The starting design was an antibody Fv modelled against a NUDIX hydrolase from Rhodospirillales, where it lay across a largely helical surface and reached a neighbouring loop. All structures and outcomes described here were computed, and none came from a binding experiment.

Target sequence: MLRPRPVEQSCVVPYRMTETGMEFALITSRNTGRWIVPKGTVEPNMTPAASAAKEALEEAGLLGETGTEPLGEYFYSKFGRVYRVEIYPLLVTRELDDWDEKRFRKREWVGAADALFRITETLVQDAIRLLAETDGHIASPPR

Starting design: VH: QVQLVQSGAEVKKPGESVKVSCKASGYTFTFYAIHWVRQAPGQGLEWMGWIILSNGNPQYNEKFKGRVTITADKSTSTAYMELSSLRSEDTAVYYCARGDLIAHYWGQGTTVTVSS VL: DIQMTQSPSSLSASVGDRVTITCKASQNISSFLAWYQQKPGKAPKLLISSASRLQSGVPSRFSGSGSGTDFTLTISSLQPEDFATYFCQQFKTPPFTFGQGTKVEIK

Co-folded model of the target and the binder:
Amino acid sequence: MLRPRPVEQSCVVPYRMTETGMEFALITSRNTGRWIVPKGTVEPNMTPAASAAKEALEEAGLLGETGTEPLGEYFYSKFGRVYRVEIYPLLVTRELDDWDEKRFRKREWVGAADALFRITETLVQDAIRLLAETDGHIASPPR
Amino acid sequence: QVQLVQSGAEVKKPGESVKVSCKASGYTFTFYAIHWVRQAPGQGLEWMGWIILSNGNPQYNEKFKGRVTITADKSTSTAYMELSSLRSEDTAVYYCARGDLIAHYWGQGTTVTVSS
Amino acid sequence: DIQMTQSPSSLSASVGDRVTITCKASQNISSFLAWYQQKPGKAPKLLISSASRLQSGVPSRFSGSGSGTDFTLTISSLQPEDFATYFCQQFKTPPFTFGQGTKVEIK
């Protein structure tokens, strides 16, 4: 059997820089209330980065600049299907007070250590570490 | 401006406990963790543990086998490290550090001397 | 726990020398490694984060490289103020362990 194409997914790690450090925006999942980042299936006519940015707007009310390069990616298998998840940085420039999924999800800004404690997905944790250790420079274009 | 100011030097006898304070200023205390690191005379650095201030959850280096307790008082922006059942080998300088994972900001250190 | 092993434990060097210090992790830590400089009686000072990212205000003669398990701190032309002890630390998994240190002495 030829190797089937994976189901394409993407997510963003929303962050901002403050005078004293970097902060990350996390949201709760709708079903379990676990702390997560905005994520969804990549739409057929969008780039993975653009699709993840759309999820950030809908799920978290966040707008900003996505990176052009993923911070990482991983594959996993579930029920005979292969999934590919790309992780992008989102430098948040605007936070909405009202958004599509506000009544279903909490949104909270936290530092890197707290974000790592709350997030259980290892590859998302690695992206948070990478952003925090570089002060976001890997996510920004060259000066 | 981020600043970490630690309590003063302590002299203790074996079997006693010591509690070192670390008062933080210049940032939102609950957004970050406080690490505790010690250094015996002439020796390297040893990570003791940290506390995540948003939820008060500490994590410890198991090497200390339940002798270390890390706490914080959010109302005073102060973290504490208590080391119990002191031994002469616990003689060291104890540092607190604010970690965005990486310890960018360090306290001045607190010398704890354990002698009979 | 992830063990961090530095080499050498100490070295003697002259001003102007190229100095190389290595740090080896007992398991893959990706790029989640920091380098610190410590002078006697002082708290450690962060030099490099993410294995290779030079901190603000740190001279460009310092550089870091590596990923996975093998990491290097290089001082391209040693200066008098660089005689100190250097530590690596991993930030992948608690406990966030340090290497045992490398003392750089004048000779």
């Amino acid at each position: 059997m030829l190797r089937p194409r994976p189901v394409e997914q993407s997510c963003v790690v929303p962050y901002r820089m403050t005078e004293t450090g970097m902060e990350f925006a996390l949201i709760t999942s709708r079903n379990t209330g676990r702390w997560i980042v905005p994520k969804g299936t990549v739409e057929p006519n969008m780039t993975p980065a653009a699709s993840a940015a759309k999820e950030a707007l809908e799920e978290a009310g966040l707008l900003g600049e996505t990176g052009t390069e993923p911070l990482g990616e991983y594959f996993y298998s579930k029920f005979g299907r292969v999934y590919r998840v790309e992780i992008y940085p989102l430098l948040v420039t605007r936070e909405l007070d009202d958004w599509d999924e506000k009544r279903f999800r909490k949104r909270e800004w936290v530092g890197a250590a707290d974000a790592l404690f709350r997030i259980t997905e290892t590859l998302v944790q690695d992206a948070i570490r990478l952003l925090a250790e570089t002060d976001g420079h890997i996510a920004s274009p060259p000066r | 401006q981020v600043q970490l100011v630690q309590s003063g030097a302590e002299v203790k006898k074996p079997g006693e406990s010591v509690k070192v304070s670390c008062k933080a200023s210049g940032y939102t205390f609950t957004f970050y963790a406080i690490h505790w690191v010690r250094q015996a005379p002439g020796q390297g650095l040893e990570w003791m543990g940290w506390i995540i201030l948003s939820n008060g959850n500490p994590q410890y280096n198991e090497k200390f086998k339940g002798r270390v307790t890390i706490t914080a008082d959010k109302s005073t922006s102060t973290a504490y490290m208590e080391l119990s059942s002191l031994r002469s080998e616990d003689t060291a300088v104890y540092y607190c550090a604010r970690g965005d994972l990486i310890a960018h900001y360090w306290g001045q250190g607190t010398t704890v001397t354990v002698s009979s | 726990d992830i063990q961090m092993t530095q080499s050498p434990s100490s070295l003697s060097a002259s001003v102007g020398d190229r100095v190389t210090i290595t740090c080896k992790a007992s398991q893959n830590i990706s790029s989640f490694l920091a380098w610190y400089q410590q002078k006697p009686g002082k708290a450690p000072k962060l030099l490099i984060s993410s294995a290779s990212r030079l901190q603000s205000g740190v001279p460009s003669r310092f550089s870091g490289s590596g990923s996975g398990t093998d990491f290097t701190l290089t001082i391209s032309s040693l200066q008098p103020e660089d005689f100190a002890t250097y530590f690596c630390q991993q930030f992948k998994t608690p406990p966030f362990t340090f290497g045992q240190g490398t003392k750089v002495e004048i000779k």

Binder residues carry the prefix H: (heavy chain) or L: (light chain), and target residues have no prefix. Numbering runs sequentially along each chain.

CDR-H2 covered the helical residues Ala113, Asp114 and Phe117. The light chain faced a second helical stretch containing Asp126, Arg129 and Glu133, and H:Leu101 of CDR-H3 bridged the two by touching Leu116 and Arg129. CDR-H1 reached the loop at Thr20. This design was the first reference, meaning the best design so far, from which each variant was made and against which it was judged.

## Variant 1: CDR-L3

The mutations were L:phenylalanine 91 to tyrosine and L:lysine 92 to glycine. Both original residues hydrogen-bonded to Arg129 through their backbones, and the lysine formed a salt bridge with Asp126.

The pair was predicted to be damaging, and the variant could not be placed reliably on the target. Glycine cannot form the salt bridge and may have loosened the loop, although the tyrosine could also have contributed.

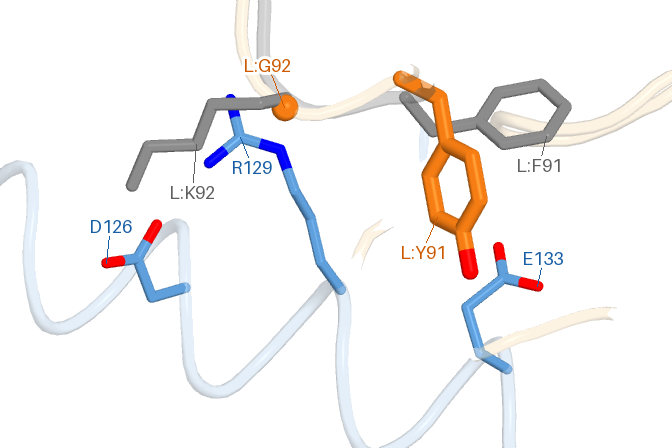
L:lysine 92 to glycine and L:phenylalanine 91 to tyrosine are shown with old side chains in gray, new ones in orange, and target Asp126, Arg129 and Glu133 in blue. Throughout, dashed lines are the polar contacts of just the one model drawn; the description keeps to bonds found in a majority of the models.

## Variant 2: CDR-H2 and CDR-H3

This variant combined H:isoleucine 52 to histidine with H:aspartate 100 to serine. The isoleucine rested against Asp114 and Phe117, while the aspartate only grazed Ala112 and Ala132.

The prediction was that the combination would be damaging. No dependable pose emerged. A polar ring may have fitted poorly beside Phe117, but its effect could not be separated from the loss of the acid.

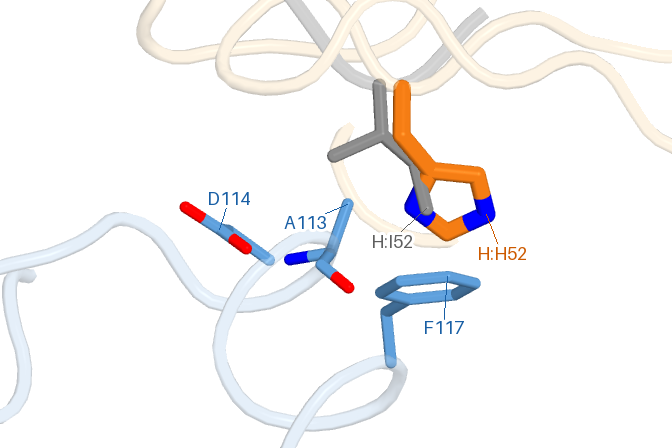
H:isoleucine 52 to histidine is shown beside Ala113, Asp114 and Phe117.

## Variant 3: CDR-H1, CDR-H3 and CDR-L1

Here the mutations were H:glycine 26 to serine, H:arginine 98 to histidine and L:phenylalanine 32 to glutamate. The glycine brushed Thr20, the arginine hydrogen-bonded to its backbone, and the phenylalanine lay across Asp126, Arg129 and Leu130.

Together they were predicted to be damaging, and the binding geometry became uncertain. One plausible cost was exchanging a broad aromatic contact for a negative charge near Asp126.

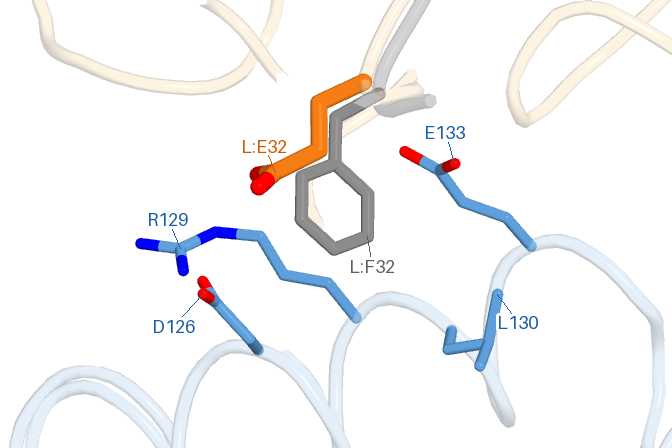
L:phenylalanine 32 to glutamate is shown with Asp126, Arg129, Leu130 and Glu133, with the variant overlaid on the earlier design's pose.

## Variant 4: Aromatic residues

H:phenylalanine 31 to tryptophan and H:tyrosine 32 to serine accompanied L:phenylalanine 91 to valine. H:Phe31 touched Glu23 and shared a backbone hydrogen bond with Gly111, H:Tyr32 touched Gly21, and the L:Phe91 backbone bonded to Arg129.

This set was predicted to be damaging. Each mutation altered side-chain size, but without a trustworthy structure none could be singled out.

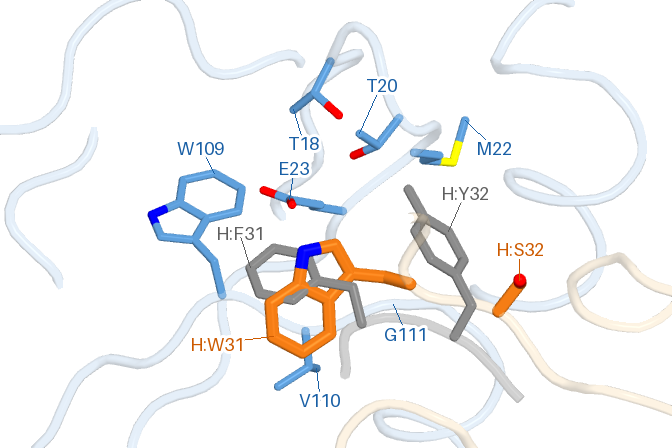
H:phenylalanine 31 to tryptophan and H:tyrosine 32 to serine are shown near Thr20, Glu23, Val110 and Gly111.

## Variant 5: CDR-H2 and CDR-L3

H:tryptophan 50 to leucine was paired with L:lysine 92 to arginine. The tryptophan contacted Ala113, and the lysine paired with Asp126 while lying near the similarly charged Arg129.

The variant was predicted to be advantageous and became the reference. L:Arg92 preserved the lysine's interactions. H:Leu50 met Phe117, as did H:Gln59 and L:Pro94, and L:Arg53 bonded to the Glu133 backbone. CDR-H1 gave up some contacts with Thr20, Gly21 and Gly111. The smaller leucine may have let both chains close around Phe117, though neither mutation was tested alone.

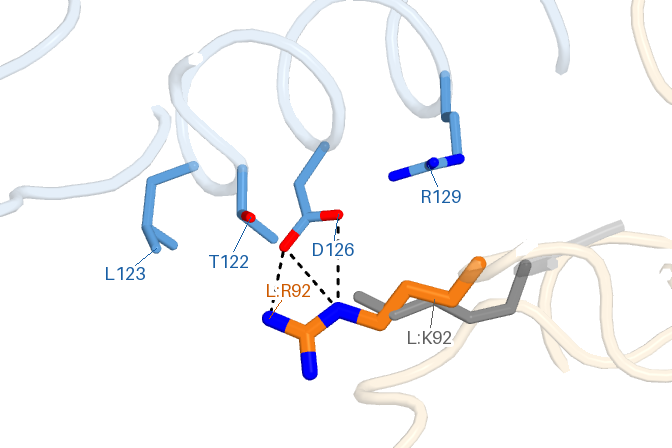
L:lysine 92 to arginine is shown with Thr122, Leu123, Asp126 and Arg129.

## Variant 6: CDR-H1, CDR-H3 and CDR-L3

The mutations were H:threonine 28 to leucine, H:aspartate 100 to isoleucine and L:phenylalanine 91 to histidine. The threonine skimmed Thr20, the aspartate touched Ala112, and the phenylalanine now leaned on Arg129 and Glu133 while keeping its backbone bond.

A strongly damaging effect was predicted, with no reliable placement of the antibody. Removing the acid near Ala112 or making the ring at L:91 smaller and more polar could each have been costly.

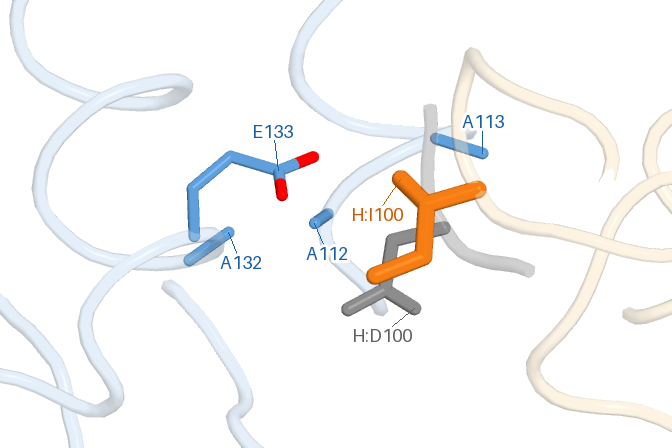
H:aspartate 100 to isoleucine is shown among Ala112, Ala113, Ala132 and Glu133.

## Variant 7: Position H:31

The single mutation H:phenylalanine 31 to aspartate replaced a residue that rested on Thr20.

It was predicted to be tolerated, with no real change, so the reference stayed. H:Asp31 hydrogen-bonded to Thr20, and L:Ser49 gained a bond to Glu133. However, the new carboxylate sat near Glu23, and repulsion may have cancelled those gains.

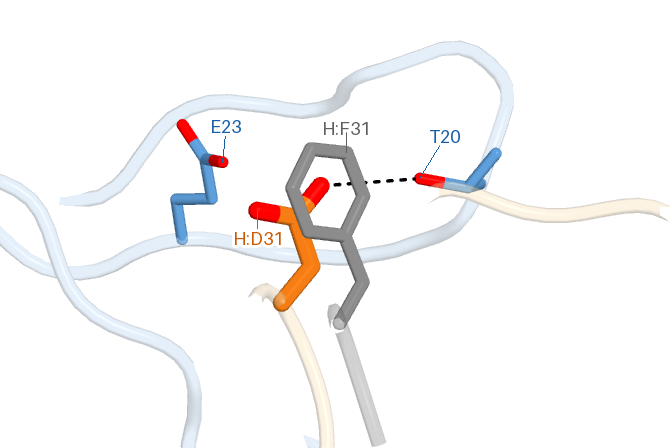
H:phenylalanine 31 to aspartate is shown with Thr20 and Glu23.

## Variant 8: The light-chain loops

This variant carried L:phenylalanine 32 to tyrosine, L:serine 50 to threonine and L:phenylalanine 91 to glutamate. The phenylalanines covered the helix from Asp126 to Glu133, and the serine lightly touched Glu133.

The combination was predicted to be severely damaging, and its pose was unresolved. Glutamate at L:91 would remove aromatic packing and bring an acid close to Glu133, a plausible but unconfirmed cause.

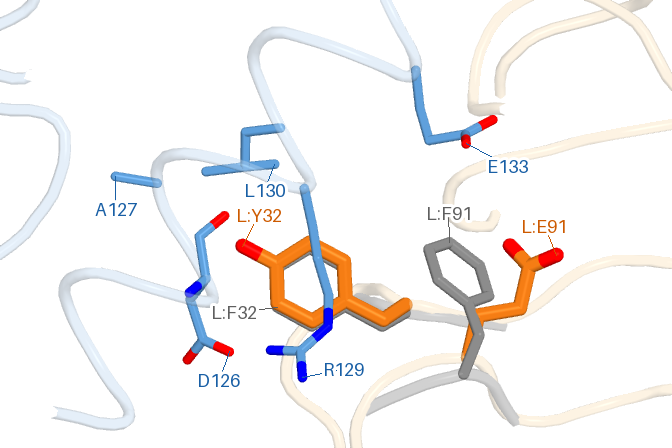
L:phenylalanine 32 to tyrosine and L:phenylalanine 91 to glutamate are shown near Asp126, Arg129, Leu130 and Glu133, with the variant overlaid on the earlier design's pose.

## Variant 9: Around target Glu133

H:isoleucine 102 to arginine came with L:arginine 53 to tyrosine. The isoleucine lay against Glu133, while L:Arg53 bonded to that residue's backbone and touched Thr134.

Predicted to be tolerated but no better, the pair was not kept. H:Arg102 formed a salt bridge with Glu133, and L:Ser49 gained a hydrogen bond to it. In return, L:Tyr53 lacked the backbone bond and scarcely reached Thr134, and L:Phe91 lost its packing against Arg129. Gains and losses apparently balanced.

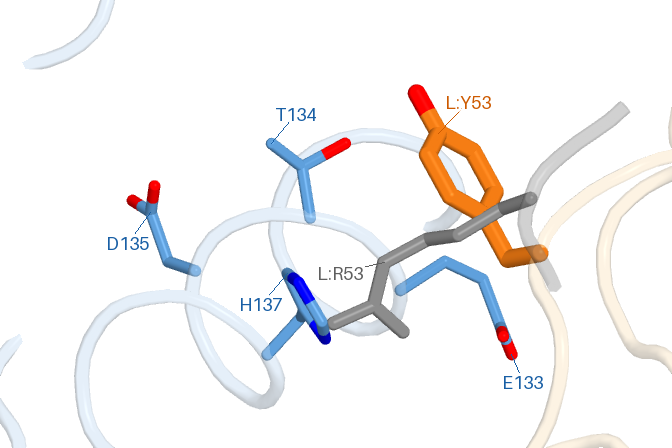
L:arginine 53 to tyrosine is shown with Glu133, Thr134, Asp135 and His137.

## Variant 10: CDR-H1, CDR-H3 and CDR-L2

The mutations were H:tyrosine 32 to lysine, H:isoleucine 102 to threonine and L:glutamine 55 to arginine. The tyrosine hydrogen-bonded to the Thr20 backbone, the isoleucine contacted Glu133, and the glutamine had no persistent target contact.

This set was predicted to be highly advantageous, and all three mutations passed into the new reference. H:Lys32 kept the bond to Thr20, H:Thr102 only grazed Glu133, and L:Arg55 still made no steady contact. Elsewhere, H:Phe31 met Val110, L:Phe96 met Phe117 and L:Ser49 bonded to Glu133, while H:Ile52 left Phe117 and H:Ser54 lost its bond to Asp114. These exchanges did not readily explain so large a gain. Added positive charge may have suited a site rich in acidic residues.

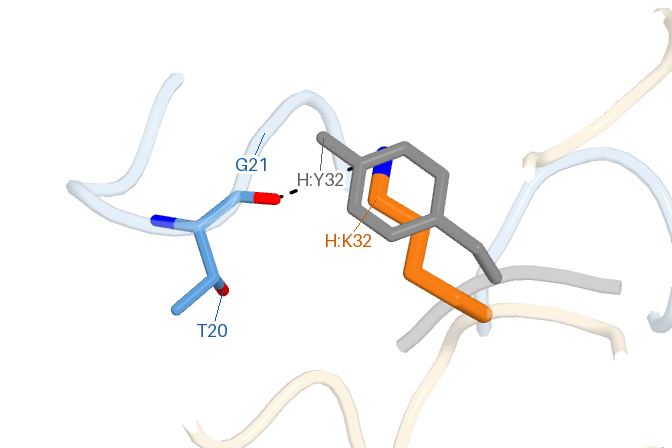
H:tyrosine 32 to lysine is shown beside Thr20 and Gly21.

## Variant 11: Facing target Ala113 and Phe117

H:alanine 33 to methionine was combined with H:glutamine 59 to tyrosine. The alanine just reached Ala113, and the glutamine lay against Phe117.

The pair was predicted to be strongly damaging. H:Met33 pressed on Ala113, H:Tyr59 still touched Phe117, and H:Phe31 shifted from Val110 to Thr20. The contacts showed no clear cause, though the larger side chains may have crowded an already close fit.

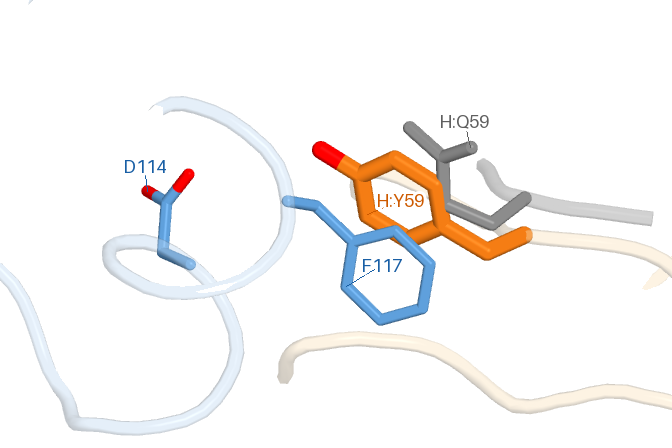
H:glutamine 59 to tyrosine is shown with Asp114 and Phe117.

## Variant 12: Position H:32

H:lysine 32 to tyrosine restored the starting residue where the lysine bonded to the Thr20 backbone.

On its own, this reversal was predicted to be severely damaging. Tyrosine made the same backbone bond, H:Phe31 lost Val110, and the bond to Asp114 passed from H:Asn55 to H:Ser54. The comparison isolated H:Lys32 as important to the reference. Since the Thr20 bond survived, the lysine's charge or flexibility probably mattered more than that bond alone.

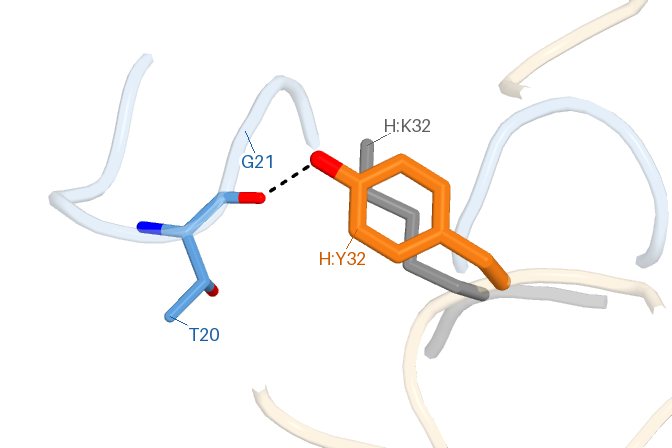
H:lysine 32 to tyrosine is shown next to Thr20 and Gly21.

## Variant 13: Positions H:32 and H:59

H:lysine 32 to tyrosine was now joined by H:glutamine 59 to valine, at positions that contacted Thr20 and Phe117, respectively.

The predicted effect was damaging. H:Tyr32 touched and hydrogen-bonded to Thr20 and Gly21, and H:Val59 stayed against Phe117. H:Tyr27 regained Thr20, H:Ile52 traded Ala113 for Phe117, and the shifts at Val110 and Asp114 recurred. A richer set of loop contacts apparently did not make up for the missing lysine.

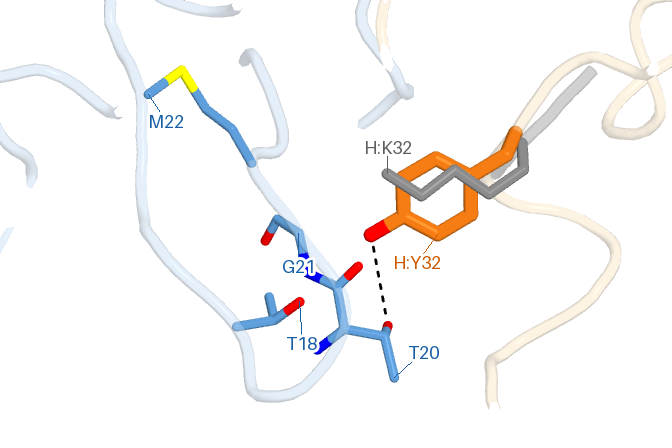
H:lysine 32 to tyrosine is shown with Thr18, Thr20, Gly21 and Met22.

## Variant 14: Position H:100

H:aspartate 100 to glutamate lengthened an acidic side chain that rested on Ala112.

The mutation was predicted to be advantageous, and this variant became the reference. H:Glu100 kept the contact and added a hydrogen bond to the Ala112 backbone, while H:Phe31 lost Val110. The extra methylene probably let the carboxylate reach a backbone amide at the start of the helix, where negative charge is often favorable.

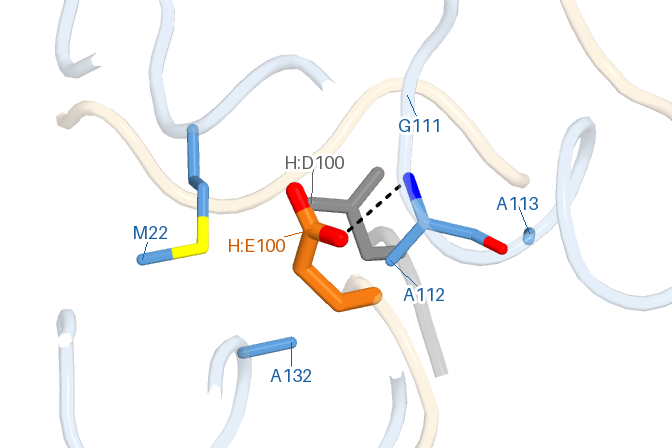
H:aspartate 100 to glutamate is shown near Gly111, Ala112, Ala113 and Ala132.

## Variant 15: Loops and light-chain framework

The mutations were H:phenylalanine 29 to asparagine, L:serine 49 to tyrosine and L:proline 94 to tryptophan. The phenylalanine brushed Thr20, the framework serine hydrogen-bonded to Glu133, and the proline touched Phe117.

The variant was predicted to be damaging. Each new residue lay against the same partner, but L:Tyr49 lacked the hydrogen bond. That loss may have mattered, as may the removal of a phenylalanine and a proline that could have supported their loops.

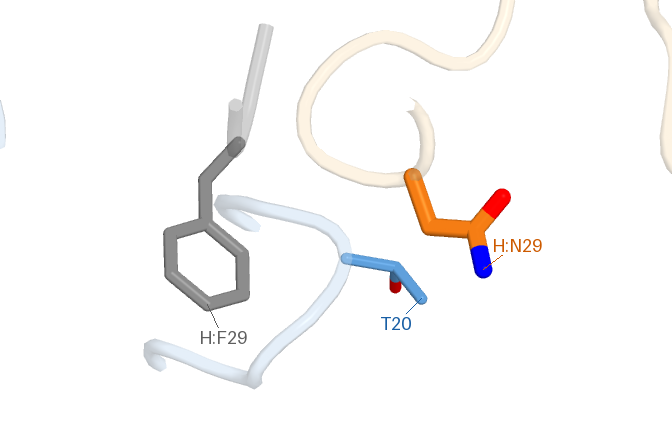
H:phenylalanine 29 to asparagine is shown with Thr20, with the old binder overlaid on the new pose.

## Variant 16: Positions H:31 and H:104

H:phenylalanine 31 to serine accompanied H:histidine 104 to lysine. The phenylalanine by now only skimmed Thr20, and the histidine had no lasting target contact.

The pair was predicted to be tolerated, with little difference, and the reference was retained. H:Ser31 settled against Thr20, while H:Lys104 remained unengaged. Together with variant 7, this suggested that H:31 did not need an aromatic ring.

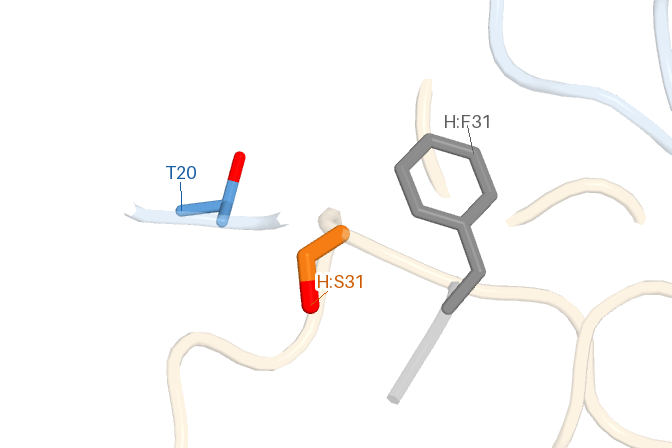
H:phenylalanine 31 to serine is shown beside Thr20, with the old binder overlaid on the new pose.

## Variant 17: Facing target Ala112

H:glutamate 100 to serine shortened the residue that touched Ala112 and bonded to its backbone.

This mutation was predicted to be damaging. H:Ser100 lost the bond and only grazed Ala112 and Ala113, although H:Phe31 picked up Glu23 and Val110. Serine presumably lacked the reach and charge that had made glutamate useful.

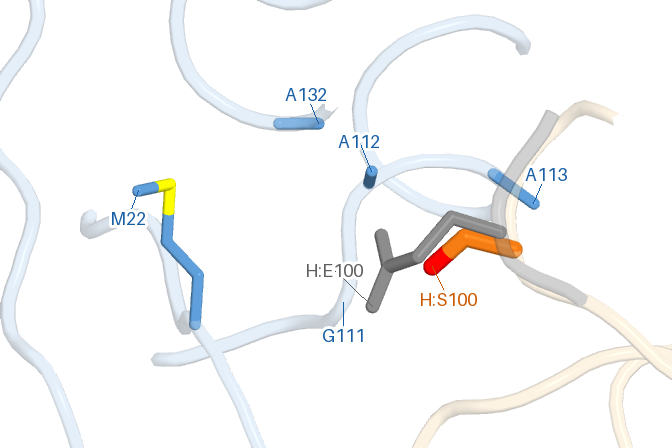
H:glutamate 100 to serine is shown near Gly111, Ala112, Ala113 and Ala132.

## What the predictions favored

The best design was variant 14, predicted to be far better than the start. It carried H:tyrosine 32 to lysine, H:tryptophan 50 to leucine, H:aspartate 100 to glutamate, H:isoleucine 102 to threonine, L:glutamine 55 to arginine and L:lysine 92 to arginine.

Final design: VH: QVQLVQSGAEVKKPGESVKVSCKASGYTFTFKAIHWVRQAPGQGLEWMGLIILSNGNPQYNEKFKGRVTITADKSTSTAYMELSSLRSEDTAVYYCARGELTAHYWGQGTTVTVSS VL: DIQMTQSPSSLSASVGDRVTITCKASQNISSFLAWYQQKPGKAPKLLISSASRLRSGVPSRFSGSGSGTDFTLTISSLQPEDFATYFCQQFRTPPFTFGQGTKVEIK

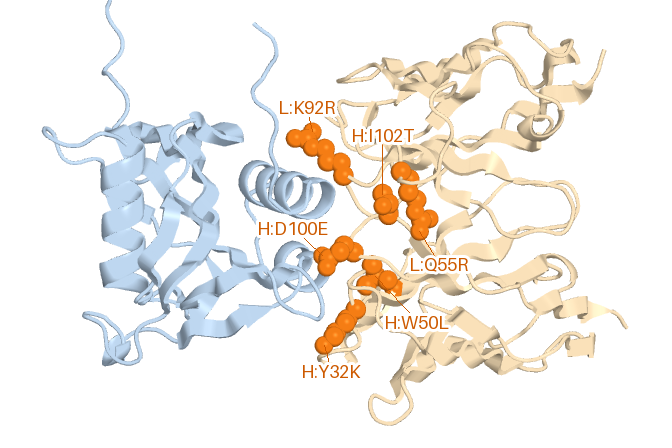
The whole final complex is shown with the target in pale blue, the binder in pale orange and the side chains that differ from the start as orange spheres.

The clearest predicted preferences, each supported by a single mutation, were for lysine over tyrosine at H:32 beside Thr20, and for glutamate at H:100, long enough to reach the Ala112 backbone.

Other preferences rested on contacts and combined mutations. The predictions favored a snug, mostly nonpolar surround for Phe117, formed by H:Leu50, H:Gln59, L:Pro94 and L:Phe96. Nearby, H:Ile52 covered Ala113 and Asp114, H:Asn55 bonded to Asp114, and H:Leu101 spanned Leu116 and Arg129. On the second helix, they favored phenylalanines at L:32 and L:91 against Arg129, a basic residue at L:92 for Asp126, and a small hydrogen-bond donor at L:49 for Glu133.

H:31 accepted small polar residues. The predictions argued against combinations that added bulk at H:33 and H:59, put acids at L:32 or L:91, or otherwise replaced L:Phe91. Extra contacts alone were not a dependable sign of better predicted binding.